Researcher: The target is a bacterial integron cassette protein, with this sequence: MKSLKNGKNISRPEITNISEHGFWILLDKKEYFLPFAKYPWFKDAKISSLIKVKLLHGHHLHWPELDVDLTIEILDNPEKYPLNYS

The starting design is a 91-residue minibinder: SKRVVREFFEEAIEELKGDEDFEKWANKTLKQVESMDDIREMIKYLKKVRDEDVKIFGKINLLDDPVEVNYYVMAYRVLTRSIEYLEMLLQ

Computed backbone of the complex, before any changes:
């Protein structure tokens, strides 16, 4: 039986809610809010492109259709990374 | 295999409890998958459903109908979880 024995093999970033103020990402039982005020380029994105997010190398969020990259460290430590994200 | 996919759909229905349209869609989609014997055909069907939903998403403005947006967000989540699980079984 190969059901949900290893959650790590099925775990992936998921967008769980989108609102006018930003969106939520669920990753490894932790939720992150990404406000559009801090990341304004997401606000103009198509919803279909926004929801297609991938986790690369266990620490790097990538949106292939938007060509946007954010590390989990940035989301965990927003005070270390001011609003100018290269 | 089918049992795990059913669990994903049932969890999604519970998370959107009260959205009767989502529950109808989810149960219809699940019933179709459960009628199949070939994992590759299950994956092909779920990918087709997901692709059709993505085309609909591209036409919906983020702020015009948040209930509709979050319906499609949940649909995308459950379809993707199911596809990835089934693909894992094939290696």
């Amino acid at each position: 039986m190969k059901s949900l024995k290893n959650g790590k093999n099925i775990s992936r970033p998921e967008i769980t809610n989108i609102s006018e103020h930003g969106f939520w990402i669920l990753l490894d039982k932790k939720e992150y809010f990404l406000p559009f005020a801090k990341y304004p380029w997401f606000k103009d994105a198509k919803i279909s492109s926004l929801i297609k997010v991938k986790l690369l190398h266990g620490h790097h969020l990538h949106w292939p259709e938007l060509d946007v990259d954010l590390t989990i460290e940035i989301l965990d430590n927003p005070e270390k990374y001011p609003l100018n994200y290269s | 295999s089918k049992r795990v996919v059913r669990e994903f759909f049932e969890e999604a229905i519970e998370e959107l409890k009260g959205d009767e349209d989502f529950e109808k869609w989810a149960n219809k989609t699940l019933k179709q998958v459960e009628s199949m014997d070939d994992i590759r055909e299950m994956i092909k069907y779920l990918k087709k459903v997901r692709d059709e939903d993505v085309k609909i998403f591209g036409k919906i403005n983020l702020l015009d109908d948040p209930v509709e947006v979050n319906y499609y967000v949940m649909a995308y989540r459950v379809l993707t979880r199911s596809i990835e699980y089934l693909e894992m079984l094939l290696q």

Where do they meet?

Modeller: The binder's helix 4, helix 3 and the loop between them cover a hydrophobic patch formed by target I18, F36, I47 and I51. Further along helix 4, binder R77 and R81 pair with target E14, and binder E84 with target R12. All structures and binding changes here are computed predictions, unconfirmed by experiment. Each step is compared with the reference, the best design up to that point.

Researcher: What happens with V73→Y, in helix 4?

Modeller: The variant is expected to be a much weaker binder. Valine sits against target I15, T16 and I18, whereas the tyrosine version cannot be placed reliably. The ring is probably too large for this spot against the target's strand.

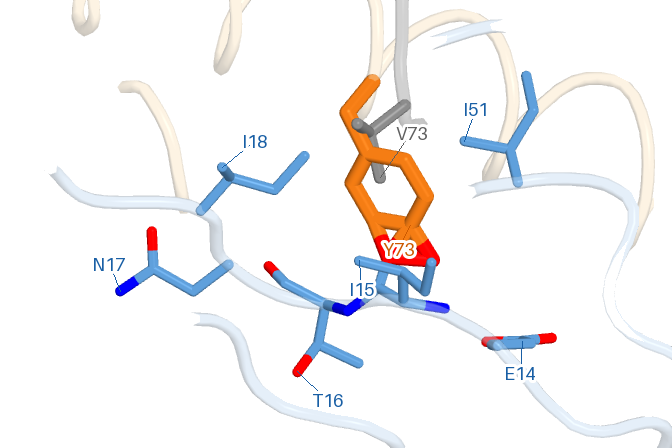
V73→Y beside target E14 through I18 and I51, with the old side chain gray, the new one orange and target residues blue. Dashes in these pictures mark polar contacts in a single prediction; the text goes by what most predictions agree on, which may be fewer bonds.

Researcher: And Y76→F, a turn further along?

Modeller: Predicted binding is about the same, so the reference stays. Either ring rests on target I51, suggesting that the hydroxyl adds little.

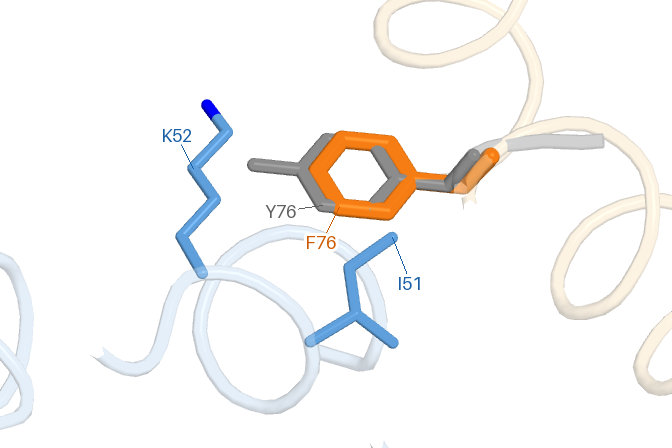
Y76→F with target I51 and K52.

Researcher: How does V54→Q + V69→Y + V73→D + Y85→E fare?

Modeller: The calculation strongly disfavors it and finds no dependable arrangement. In the reference, binder V69 and V73 both cover target I18, while binder V54 is peripheral and Y85 makes no lasting contact. Bulk and charge in the hydrophobic center are plausible causes, though no mutation is isolated.

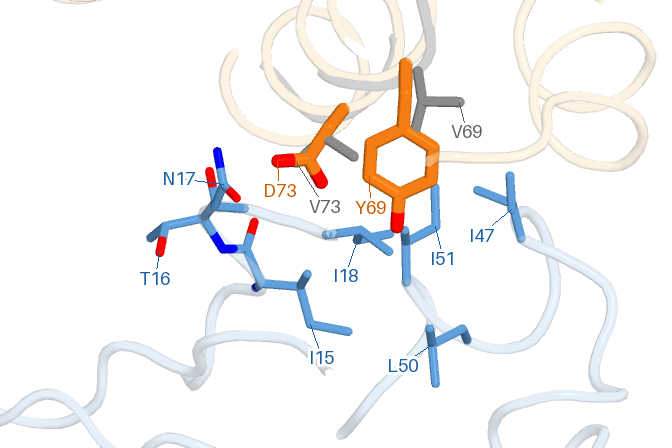
V73→D and V69→Y overlaid on the reference pose, with target I15 through I18, I47, L50 and I51.

Researcher: What about T80→S in helix 4?

Modeller: It makes no appreciable difference to the prediction and is not kept. Threonine only grazes target R12, so serine seems to give up little by losing that touch.

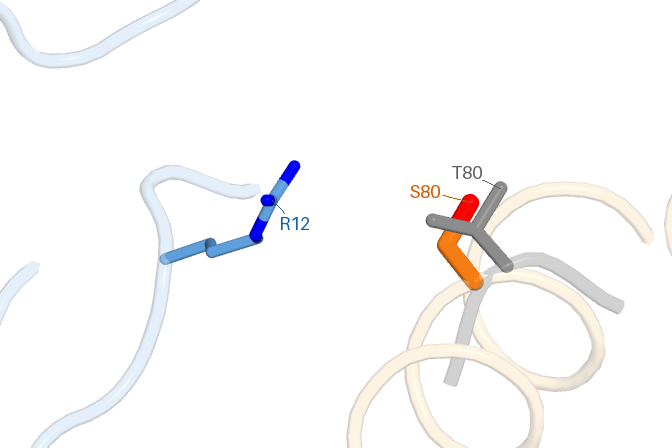
T80→S near target R12.

Researcher: What does P66→L do, early in helix 4?

Modeller: This design is expected to be a much stronger binder and becomes the reference. Proline has no stable contact, while leucine reaches target I18 and S19, probably extending the hydrophobic interface. The binder also shifts: its V73 gains target I47, its F57 loses packing against target S48, and its N70 loses a hydrogen bond to target N17.

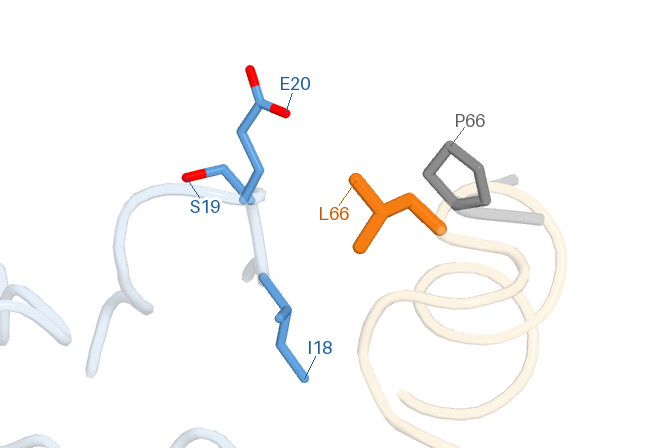
P66→L with target I18, S19 and E20.

Researcher: And L62→I, in the loop?

Modeller: The calculation favors it, and it is carried forward. Both isomers nestle among target I18, F36, I47 and L50. Isoleucine adds target K43 and replaces packing against target A45 with a hydrogen bond between the backbones. Branching nearer the main chain may help hold the loop in a suitable shape.

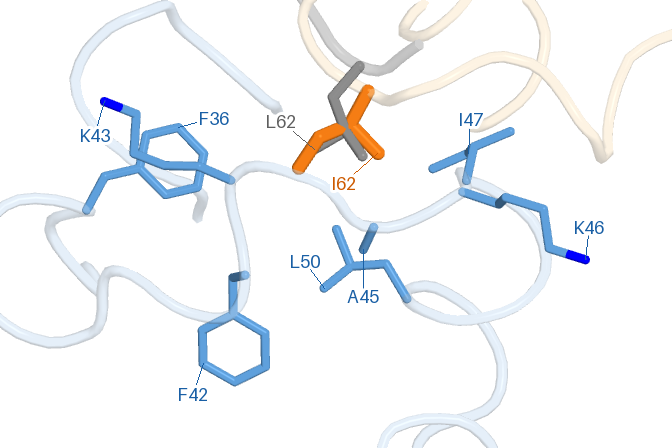
L62→I among target F36, K43, A45, I47 and L50.

Researcher: What comes of F57→I + N61→E + L66→P + N70→M?

Modeller: A much weaker binder is expected. Proline gives up leucine's contacts with target I18, S19 and E20, and methionine lies against target T16 and N17 without asparagine's hydrogen bond to the target I18 backbone. Binder I57 gains some packing and E61 remains marginal. The pose shifts, losing backbone bonds to target I47 and S48. Restoring proline probably contributes, given the earlier step at that position.

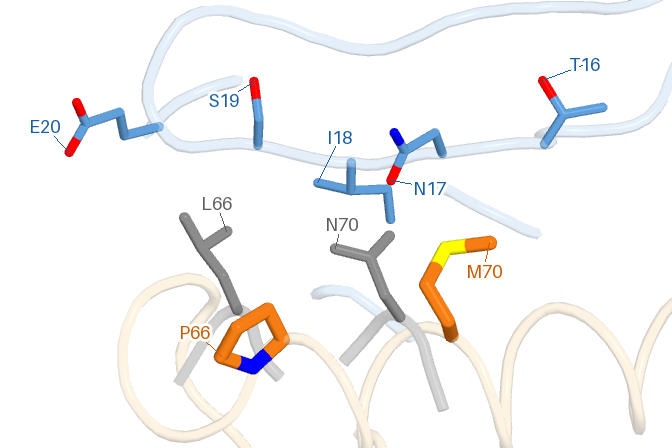
N70→M and L66→P along target T16 through E20.

Researcher: How about G58→Y + L63→D + R77→Y + R81→Y?

Modeller: That set is heavily disfavored by the calculation. The helix 4 tyrosines still touch target E14 but cannot replace the arginines' salt bridges. Binder D63 abandons target F36 and K43 and sits near the like charge of target D44. The binder moves, and backbone bonds to target A45, I47 and S48 disappear, including those made by binder G58. Any of these losses could matter.

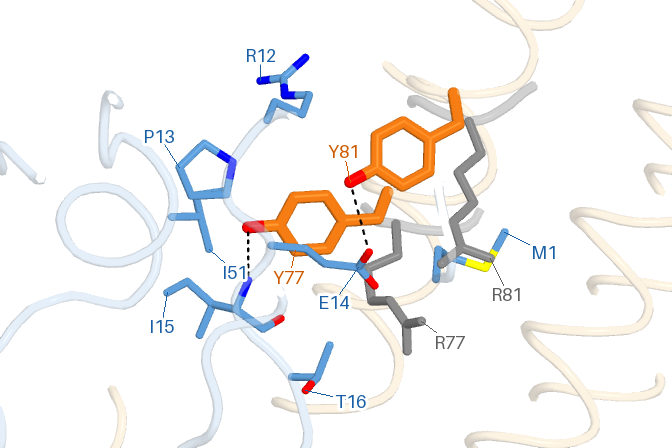
R77→Y and R81→Y with target M1, R12 through T16 and I51.

Researcher: What is the result for K59→E, at the end of helix 3?

Modeller: Expected binding is essentially unchanged, and lysine stays. Glutamate turns a glancing contact with target K46 into a salt bridge. Water may compete well enough for those charges that pairing them brings little.

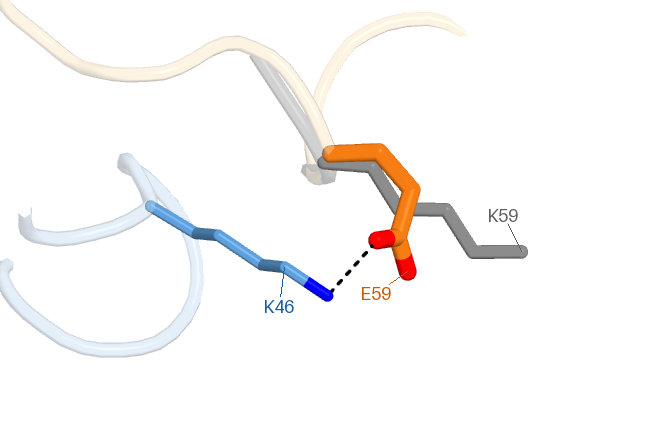
K59→E beside target K46.

Researcher: And its loop neighbor, I60→E?

Modeller: The calculation disfavors this by a wide margin. Binder I60 shares a backbone hydrogen bond with target I47, and the variant has no trustworthy placement. Glutamate has the same backbone groups, so the trouble may be a charge near hydrophobic surface or an altered loop shape.

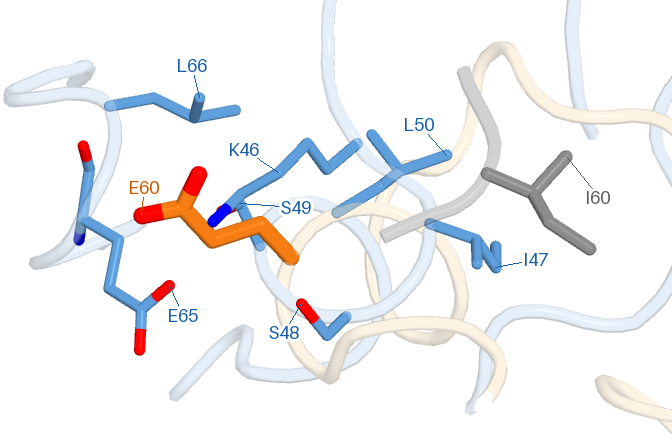
I60→E overlaid on the reference pose, near target K46 through L50, E65 and L66.

Researcher: What does I62→S give?

Modeller: It is expected to be a weaker binder. Isoleucine fills the space among target I18, F36, K43, I47 and L50, whereas serine merely brushes I47. Binder V73 also loses that target residue. A small polar side chain presumably leaves the patch poorly covered.

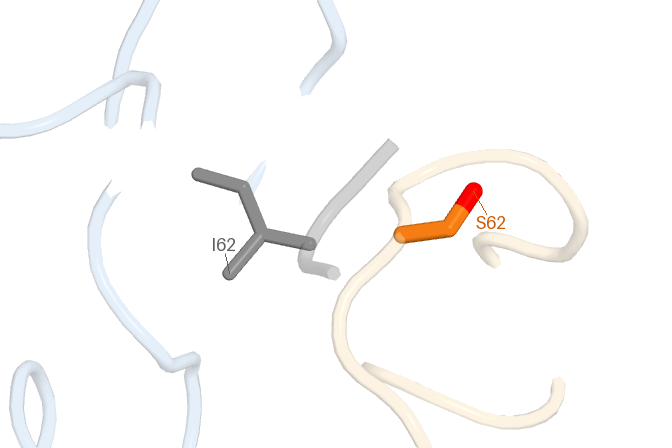
I62→S with the old binder overlaid on the new pose and no target residue close enough to draw.

Researcher: How does F8→I + F57→M + G58→Q + Y72→W compare?

Modeller: It is favored by the calculation, and all four mutations enter the reference. In helix 3, binder F57 only skims target I47, while M57 lies against target I47, I51 and S48 and bonds backbone to backbone with I47 and S48. Binder Q58 gives up glycine's bonds to target S48. Binder W72 meets target I47 as tyrosine does, and position 8, in helix 1, stays out of contact. The rearranged end of helix 3 may explain the gain, but no single mutation can take the credit.

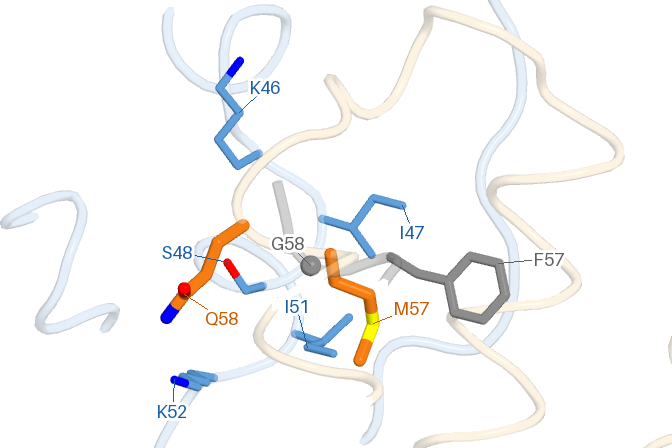
F57→M and G58→Q with target K46, I47, S48, I51 and K52.

Researcher: What about T80→Q?

Modeller: The calculation has no real preference, so threonine remains. In this reference it leans on target R12, and glutamine loosens that contact. As with serine, the position appears tolerant.

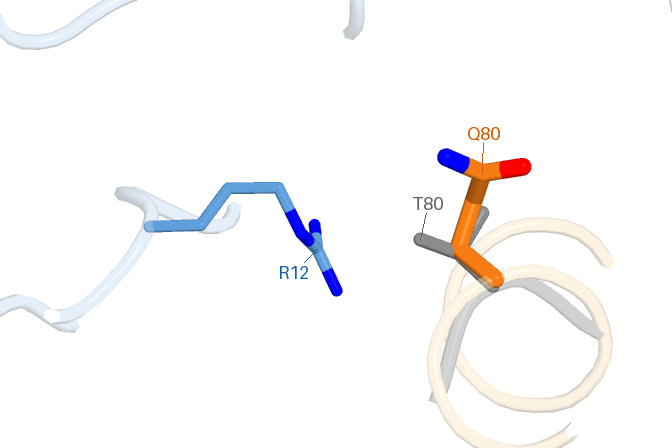
T80→Q next to target R12.

Researcher: And W72→L, in helix 4?

Modeller: A comparable binder is expected, and the reference holds. Leucine still covers target I47, although binder V73 loses target I18. A large aromatic ring seems unnecessary here.

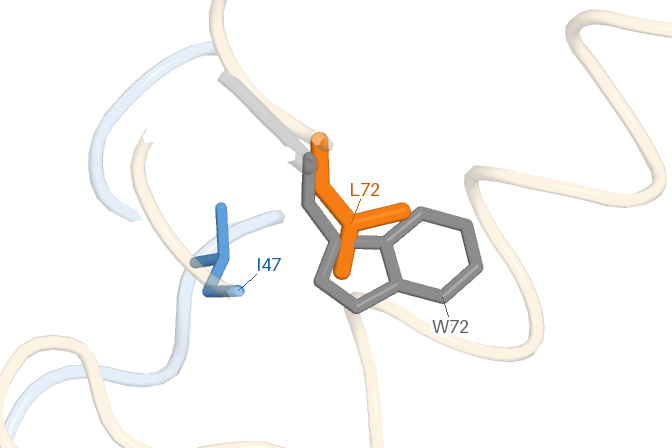
W72→L against target I47.

Researcher: Where does V54→T + L63→P + L66→M + V73→S come out?

Modeller: It is expected to bind far more weakly, and its placement is too uncertain to read contacts from. In the reference, binder L63, L66 and V73 together cover target F36, K43, T16 and I18 through E20, while binder V54 is marginal. Proline could distort the loop and serine removes hydrophobic surface, but their effects cannot be separated.

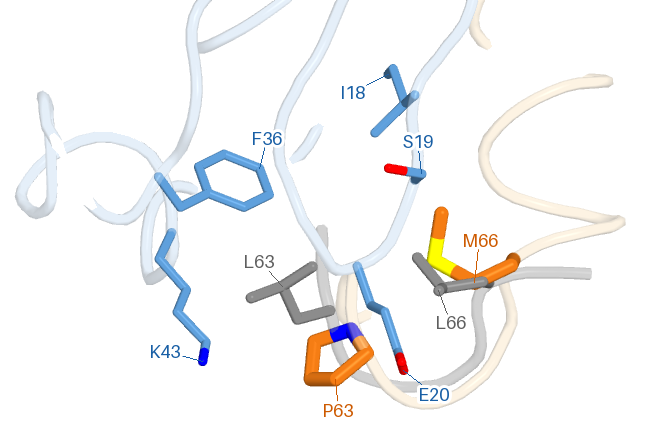
L66→M and L63→P with target I18, S19, E20, F36 and K43.

Researcher: What happens with L63→Y alone?

Modeller: The calculation strongly disfavors it. Tyrosine keeps leucine's contact with target K43 but loses target F36, and binder M57 loses its backbone bonds to target I47 and S48. A poor fit in the loop may be transmitted to helix 3.

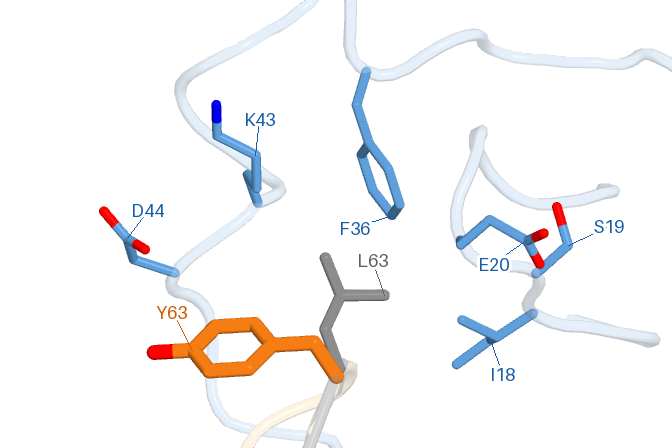
L63→Y among target I18 through E20, F36, K43 and D44.

Researcher: And Q58→Y + L66→W + N70→Q + Y76→L?

Modeller: This is expected to be a much weaker binder, with no reliable bound arrangement. The mutations alter binder L66, which lies along target I18 through E20, binder N70, which bonds to the target I18 backbone, and binder Y76, which covers target I51, as well as the binder's peripheral Q58. Crowding along the strand is possible, but the cause is unresolved.

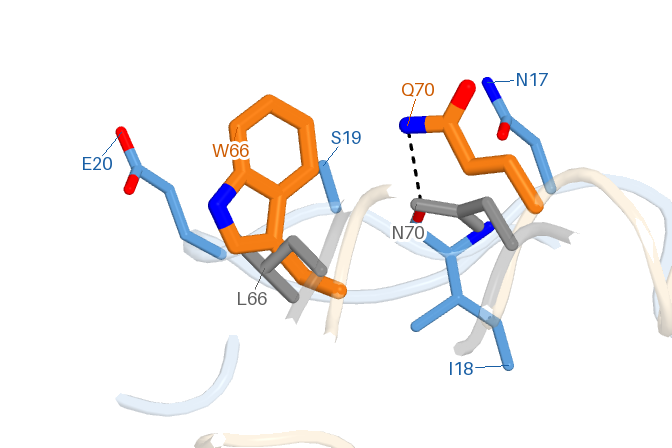
L66→W and N70→Q beside target N17 through E20.

Researcher: What does M57→Q change?

Modeller: Very little in predicted binding, and methionine is retained. Glutamine loses target I51 but preserves the packing and backbone bonds with target I47 and S48. Those interactions may count for more than reaching I51.

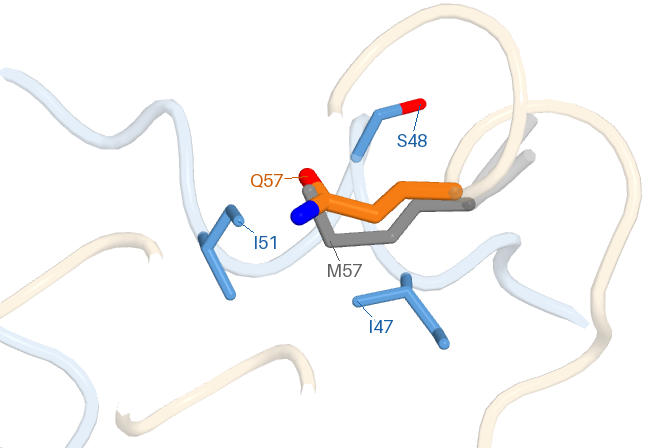
M57→Q with target I47, S48 and I51.

Researcher: How about Q58→M?

Modeller: The calculation puts it level with the reference, which stays. Both side chains only brush target K46 and S48, consistent with a position at the rim.

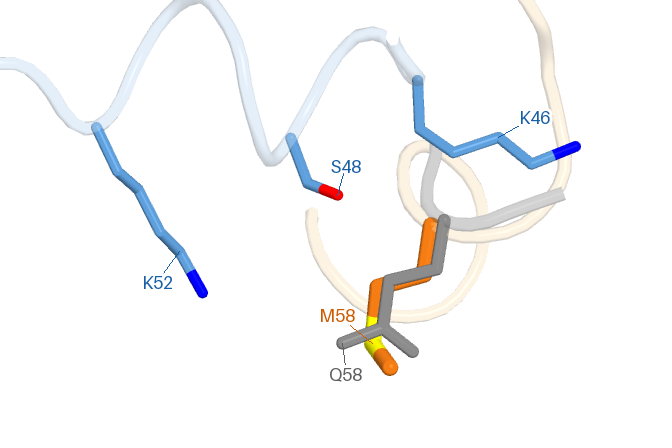
Q58→M near target K46, S48 and K52.

Researcher: Which design is best overall?

Modeller: The one carrying F8→I + F57→M + G58→Q + L62→I + P66→L + Y72→W: SKRVVREIFEEAIEELKGDEDFEKWANKTLKQVESMDDIREMIKYLKKVRDEDVKIMQKINILDDLVEVNYWVMAYRVLTRSIEYLEMLLQ

It is expected to be a much stronger binder than the starting design, and its interface is modelled with confidence.

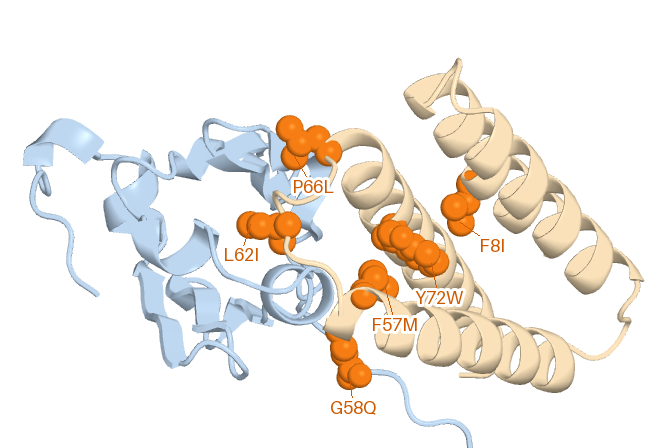
The final complex, with the target pale blue, the binder pale orange and side chains that differ from the start as orange spheres.

Researcher: So what does this target want from a binder?

Modeller: The predictions favor closely fitting aliphatic side chains around target I18, F36 and I47. On the binder, single mutations support leucine at 66 and 63, isoleucine at 60 and 62, and valine at 73, with V69 covering the same patch. The favored design also bonds its backbone at 57, 60 and 62 to the backbone of target A45, I47 and S48.

Along helix 4, it keeps binder N70 bonded to the target I18 backbone, binder R77 and R81 paired with target E14, and binder E84 paired with target R12, although no step isolates their worth. There is more freedom at binder 72, where tryptophan or leucine serves, and at 76, where tyrosine or phenylalanine does. Binder 57, 58, 59 and 80 also tolerate the single mutations described.

The predictions argue against tyrosine at binder 63 or 73, glutamate at 60, serine at 62 and proline at 66. They reward a snug hydrophobic fit in the center, while an extra salt bridge to target K46 brings no evident gain.